# A nanobody interface with Thermodesulfobium cytidine deaminase

Target, cytidine deaminase from Thermodesulfobium: MNLLLNLDFKNKIDKDLIEVLINEAEEASTFSYSPYSKFSVGSSLLLENRNIVRGCNIENSSYGSTICAERVAIFKAISSGERNFLCLAIYNKDILPYPCGCCLQVMSEFVCKHFPIILISDKEKKVVCFSELLKQPFSLNK

Starting binder, a 113-residue nanobody: DVQLVESGGGLVQPGGSLRLSCAASESLSKLQLMAWYRQGPGEQRELVAVILGSRYIKYADSVKGRFTISRDNAKNMVYLLMSNLRPEDTAVYYCNRAGADPWGQGTQVTVSS

The predicted pose of the binder on its target:
């Protein structure tokens, strides 16, 4: 049992809601467009209003144009007017899909240092807070 | 704010059935994630079933195979069909937006011995 009940969320998130998020991330990965890496990633973003926004990685042969699963979910939420996020789950079948630096920098505009991120593979699950992955994000005005 | 009103509870014999109803004050099309919870005497509130739009349903292990959650967006209703009821199912049942405040009054289900 690697469930994540010990995380301190601003809005308490029960164990079964976390399981819904994990399922949503797994399902989202099936829509991945990853012909170059064959590395499928899915994400699910829980909003304060309890709606869930999915994302999947969308690769480009020009690698700098690739959009990661977590950024797809965040961009969809932001472009729909949402600003308050409770939790993000990220899934890949084979390995724990730690966000890249670009995705972490994007997240830093919208989430607090304690923001919970659930990393999921078929073998293991791990919860980290945002600041564990990026302690000093770039900011123009603190 | 969204108001959620539970109804349909009552006294039932073991093995019996009940259907709980939840009336929402707003369109359910905007309330993707809906759930039923229950709270027995002296116990913490626990999740019973969750429904995400039309695509995902999950049940607590203790009710799997006996309870069915459903929704009717046209009527702004969420339902919990409970069958083969046991004394352990005795609780106040709440309909909720997956843990979000506020909570309704709930509806009492009592399974008599």
């Amino acid at each position: 049992m690697n469930l994540l009940l010990n995380l301190d969320f601003k809005n308490k998130i029960d164990k079964d809601l976390i399981e819904v998020l994990i399922n949503e991330a797994e399902e989202a990965s099936t829509f991945s467009y990853s012909p170059y890496s064959k590395f499928s990633v899915g994400s699910s973003l829980l909003l304060e209003n309890r709606n869930i926004v999915r994302g999947c990685n969308i690769e480009n042969s020009s690698y700098g144009s690739t959009i990661c699963a977590e950024r797809v979910a965040i961009f969809k939420a932001i472009s729909s007017g949402e600003r308050n996020f409770l939790c993000l789950a990220i899934y890949n079948k084979d390995i724990l899909p730690y966000p890249c630096g670009c995705c972490l920098q994007v997240m830093s505009e919208f989430v607090c240092k304690h923001f919970p991120i659930i990393l999921i593979s078929d073998k293991e699950k791990k919860v980290v807070c945002f600041s564990e992955l990026l302690k000093q994000p770039f900011s123009l005005n603190k | 704010d969204v108001q959620l009103v539970e109804s349909g509870g009552g006294l039932v014999q073991p093995g019996g059935s009940l259907r709980l109803s939840c009336a929402a004050s707003e369109s359910l099309s905007k309330l993707q994630l809906m759930a039923w919870y229950r709270q027995g005497p002296g116990e913490q509130r626990e999740l019973v079933a969750v429904i995400l739009g039309s695509r995902y349903i999950k049940y607590a292990d203790s009710v799997k195979g006996r309870f069915t959650i459903s929704r009717d967006n046209a009527k702004n209703m969420v339902y919990l069909l409970m069958s083969n009821l046991r004394p352990e199912d005795t609780a106040v049942y709440y309909c909720n937006r997956a843990g979000a405040d506020p909570w309704g009054q709930g509806t009492q289900v009592t399974v008599s011995s």

The site combines a target helix, carrying D16, L17, E19, V20, N23 and E24, with the nearby stretch from N49 to I52. The binder's CDR2 lies along the helix, while CDR1 and CDR3 meet target R50, N51 and I52. Numbering is sequential along each chain and follows no antibody scheme.

Every structure and binding effect here is a model's prediction, at best a reasonable guess, and none is measured. Each mutant is built on and compared with the reference, the best design so far. Substitutions are always in the binder.

## The CDR loops and their target partners

Q: Weaker or stronger: the binder with Q32K/L52A?

A: Much weaker, by prediction. Binder Q32 hydrogen-bonds with target N51 and I52, and binder L52 rests against target E24 and I52. The mutant cannot be placed reliably. Lysine cannot accept hydrogen bonds as an amide does, and alanine covers less surface, so either could be responsible.

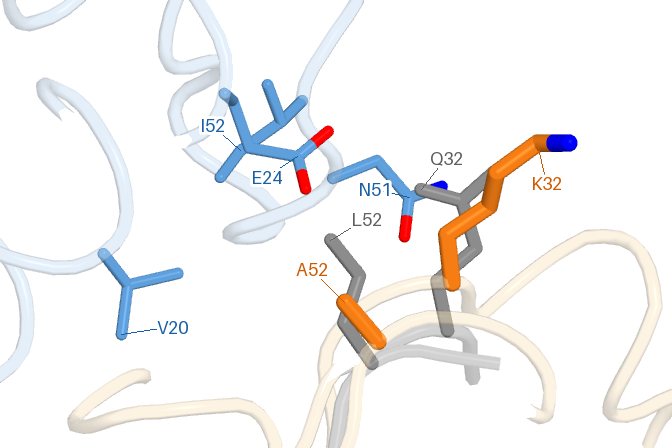
Q32K/L52A near target V20, E24, N51 and I52, with old side chains gray, new ones orange and target residues blue. Only one of the repeated predictions is pictured each time, with dashes for its possible hydrogen bonds; a bond that most other predictions lack is treated as absent in the text.

Q: Does R55K/A100E make this a better binder?

A: No, a far worse one in the prediction. Binder R55 forms a salt bridge with target E24, close to the like-charged target R54, and binder A100 touches target R50. Lysine keeps the charge and glutamate might seem to suit R50, yet no dependable pose emerges to explain the loss.

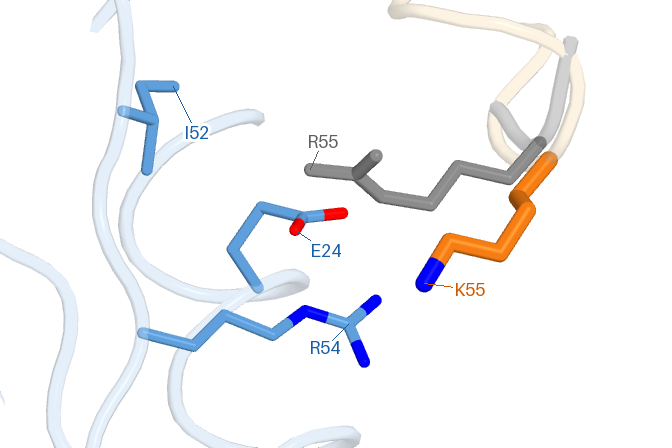
R55K beside target E24, I52 and R54.

Q: Does the R97K/G99Y mutant hold the target more tightly?

A: Seemingly not; its predicted grip loosens greatly. Binder R97 only grazes target N49 and R50, and binder G99 grazes R50. The mutant's position is uncertain. Such light contacts explain little, though either substitution could reshape CDR3.

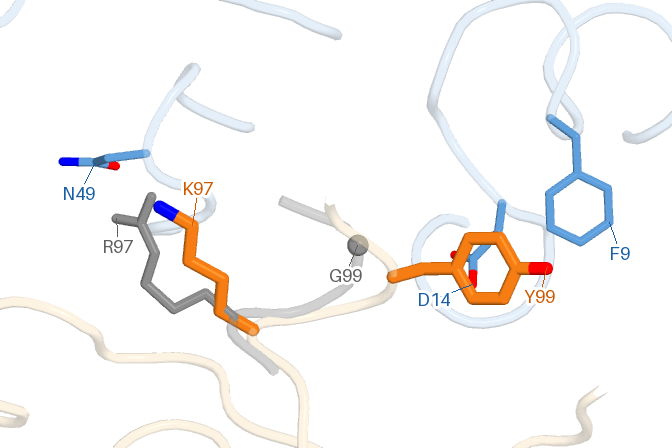
R97K/G99Y near target F9, D14 and N49.

Q: Where does Q32E/Y56L land relative to the reference?

A: Below it in predicted binding, and without a trustworthy pose. Glutamate lacks the hydrogen-bond donor of the Q32 side chain, which sits by target N51 and I52. Leucine replaces the broad ring that binder Y56 lays over target V20 and N23. Either loss might matter.

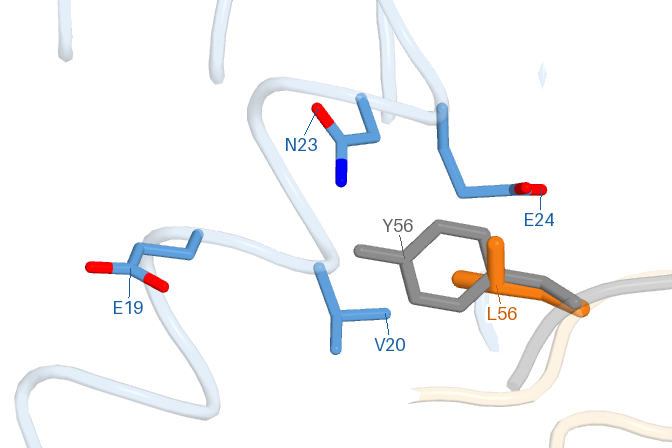
Y56L beside target E19, V20, N23 and E24.

Q: Would the R97D mutant outcompete the reference?

A: No, it is expected to lose badly. This single substitution leaves the binder with no settled placement, although R97 hardly meets target N49 and R50. An acid near R50 sounds attractive, but the arginine may be supporting the shape of CDR3.

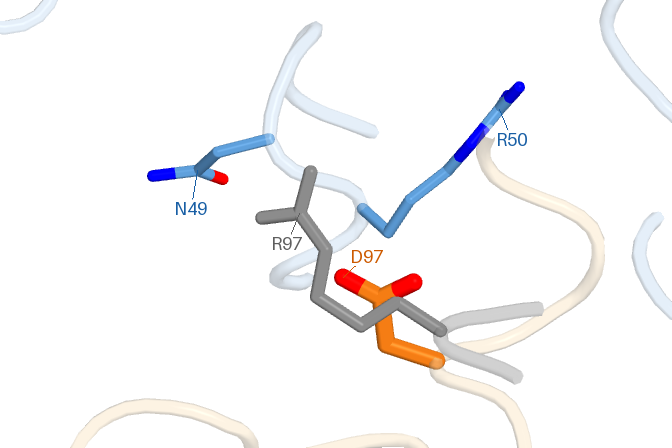
R97D beside target N49 and R50.

Q: Does the binder bind better with L33Y/A98Y?

A: No, far worse, as modelled. Binder L33 makes a hydrophobic contact with target L17, and binder A98 shares a backbone hydrogen bond with target R50. The mutant docks with no certainty, perhaps because one or both rings crowd a close fit.

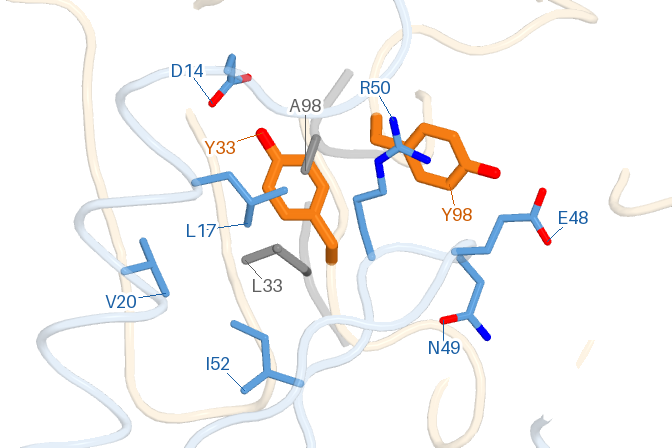
L33Y/A98Y among target D14, L17, V20, E48, N49, R50 and I52.

## The helix face and its neighbours

Q: Weaker or stronger: the binder with K58R?

A: Stronger, by prediction. Binder K58 pairs with target E19, whereas R58 lies against both D16 and E19 and moves the salt bridge to D16. Binder L47 and V50 gain contact with target L17 as binder L33 loses it. The benefit may come from this shifted fit as much as from the charge pair. K58R enters the reference.

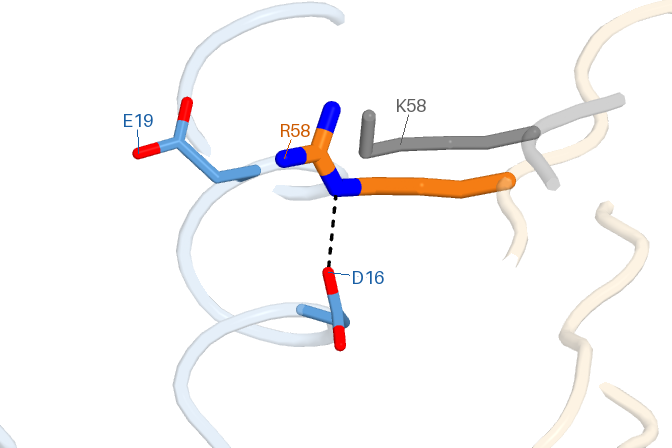
K58R beside target D16 and E19.

Q: Does V50L/G99R make this a better binder?

A: Yes, the model predicts so. Binder L50 keeps valine's contact with target L17. Binder R99 retains glycine's backbone hydrogen bond to target R50, and its side chain reaches target K12 and forms a salt bridge with D14.

Binder Y37 now hydrogen-bonds to D14 too, and L33 returns to L17 while L47 and A98 leave it. Engaging the acidic D14 is a plausible cause, but the two substitutions are not separated. Both carry forward.

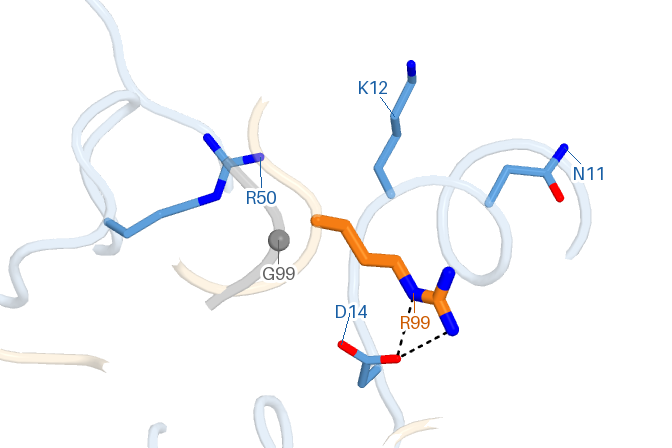
G99R near target N11, K12, D14 and R50.

Q: Does the L52V/R58S mutant hold the target more tightly?

A: Seemingly not; its predicted grip loosens. Binder L52 spans target V20 and E24, but the shorter valine reaches only V20. Serine trades the R58 salt bridge and packing for a hydrogen bond to target D16, and binder L50 slips off L17. The helix is less covered, which may explain the drop.

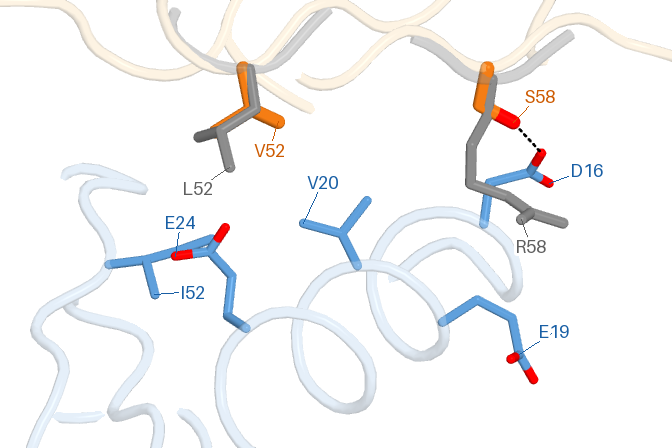
L52V/R58S near target D16, E19, V20, E24 and I52.

Q: Where does L31P/L52M land relative to the reference?

A: Far below it in computed binding. Methionine keeps the L52 contacts with target V20 and E24. Binder L31 only brushes target N51, and proline makes no lasting contact. However, binder K30 and Q32 both lose their backbone hydrogen bonds to N51. Proline may distort CDR1, though methionine is not cleared.

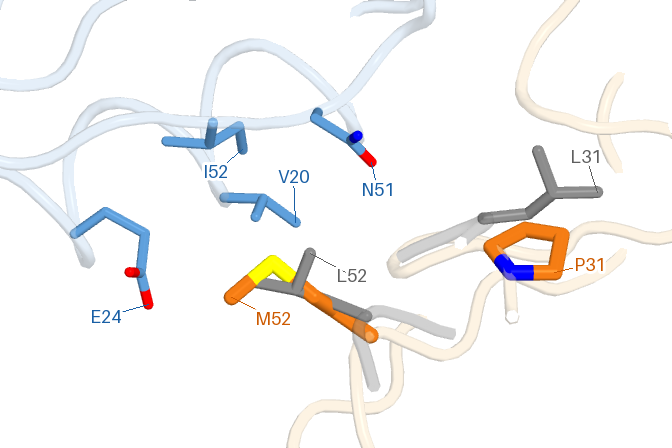
L31P/L52M near target V20, E24, N51 and I52.

Q: Would the R58S mutant outcompete the reference?

A: Plausibly not; they are predicted to be evenly matched. Serine again hydrogen-bonds to target D16, while binder L50 leaves L17 and binder L52 leaves V20. The salt bridge thus seems dispensable in this reference, which points to L52V, alone or in combination, as the cost in L52V/R58S. The reference keeps R58.

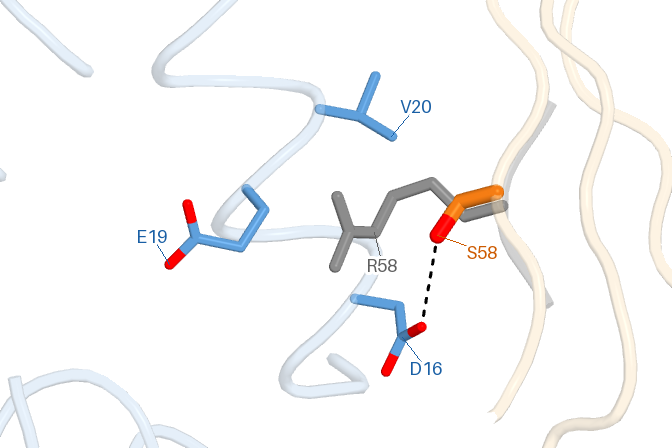
R58S beside target D16, E19 and V20.

## The charged edges and the packing between them

Q: Does the binder bind better with R55A/R97S?

A: No, much worse, according to the model, which cannot place it reliably. Alanine cannot form the R55 salt bridge with target E24. In this reference, binder R97 lies against target R50 and hydrogen-bonds with N49 and R50 through backbone atoms. The loss echoes R97D, though R55A may contribute.

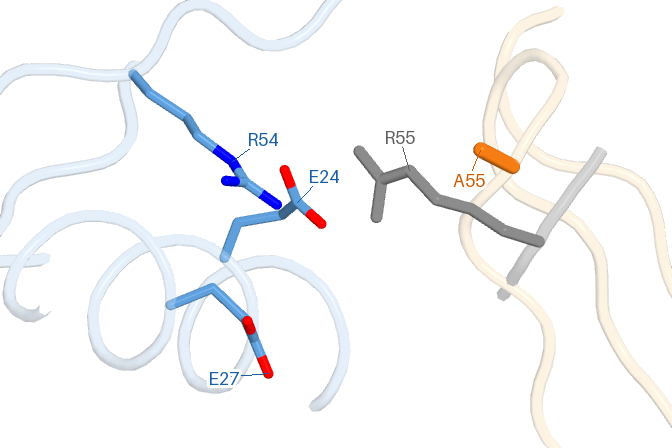
R55A near target E24, E27 and R54.

Q: Weaker or stronger: the binder with Y56W/R99E?

A: Far weaker, by prediction, with no credible pose. Glutamate puts a negative charge where binder R99 pairs with target D14, so repulsion is plausible. Tryptophan may also be too large for the Y56 spot over target V20 and N23.

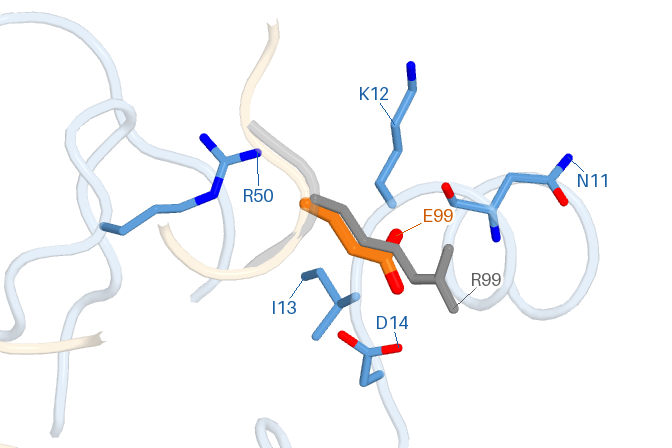
R99E, laid onto the reference's pose, near target N11, K12, I13, D14 and R50.

Q: Does L50I/R99I make this a better binder?

A: No, a much worse one in the prediction. Binder I50 touches target D16 and V20 instead of L17. Binder I99 keeps the backbone bond to target R50 and still touches D14, but loses the salt bridge and the K12 contact. Binder Y37 also leaves D14, and L33 leaves L17. Either weakened patch could account for the result.

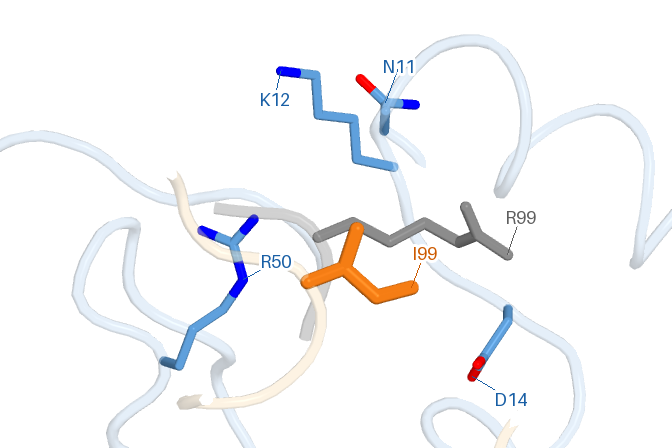
R99I near target N11, K12, D14 and R50.

Q: Does the L52Q/Y56L mutant hold the target more tightly?

A: Seemingly not; its predicted grip is far looser and its placement unresolved. Binder L52 and Y56 together cover target V20, N23 and E24. Making one polar and the other smaller plausibly undermines that shared cover.

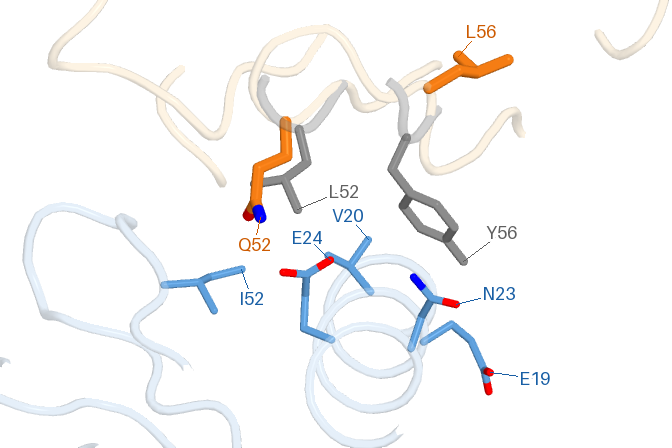
L52Q/Y56L, laid onto the reference's pose, near target E19, V20, N23, E24 and I52.

Q: Where does L31M/Y59E land relative to the reference?

A: Above it in predicted binding. Before and after, binder position 31 only skims target N51, and position 59 skims D16. Binder L50 gains contact with D16, while binder R55 loses its salt bridge to E24, so that bridge appears optional. These contacts do not explain the gain. Both substitutions carry forward.

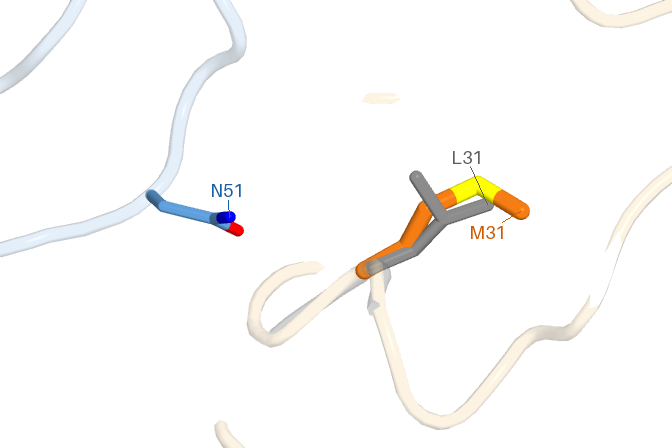
L31M beside target N51.

Q: Would the A100E mutant outcompete the reference?

A: Plausibly not; the prediction has them level. Glutamate lies against target R50, which alanine hardly reaches, but forms no salt bridge. Binder R97 gains contact with target N49. This tolerance casts suspicion on R55K in R55K/A100E, although the reference has since changed. A100 stays.

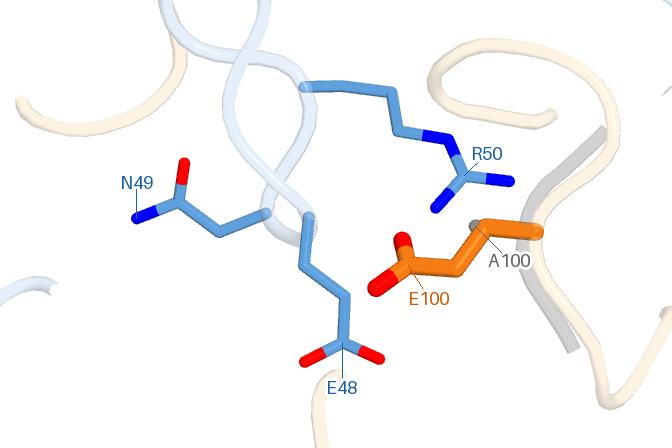
A100E near target E48, N49 and R50.

## The whole interface

The best design carries L31M/V50L/K58R/Y59E/G99R. It is predicted to bind far better than the start, with a confidently modelled interface.

Final binder: DVQLVESGGGLVQPGGSLRLSCAASESLSKMQLMAWYRQGPGEQRELVALILGSRYIREADSVKGRFTISRDNAKNMVYLLMSNLRPEDTAVYYCNRARADPWGQGTQVTVSS

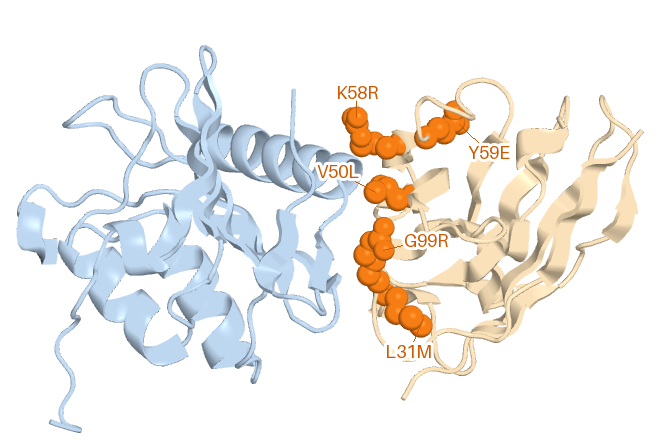
The final complex, with the target pale blue, the binder pale orange and side chains that differ from the start as orange spheres.

Along the target helix, the predictions favor hydrophobic cover: binder L33 and L50 at target L17, a full-length leucine at binder 52, and Y56 over target V20 and N23. At target D14 they favor a positive partner, binder R99, supported by a hydrogen bond from Y37. Near target D16, arginine at binder 58 is preferred to lysine, though serine does about as well in a later reference.

At target R50 to I52, the predictions favor keeping the backbone hydrogen bonds involving binder K30, Q32, A98 and R99, along with arginine at 97. Binder position 100 accepts alanine or glutamate.

The clearest substitution to avoid is R97D. Evidence from paired substitutions also argues against proline at binder 31, bulky rings at 33 and 98, shorter or polar residues at 52, replacing Q32, R55 or Y56, and an acidic or hydrophobic residue at 99.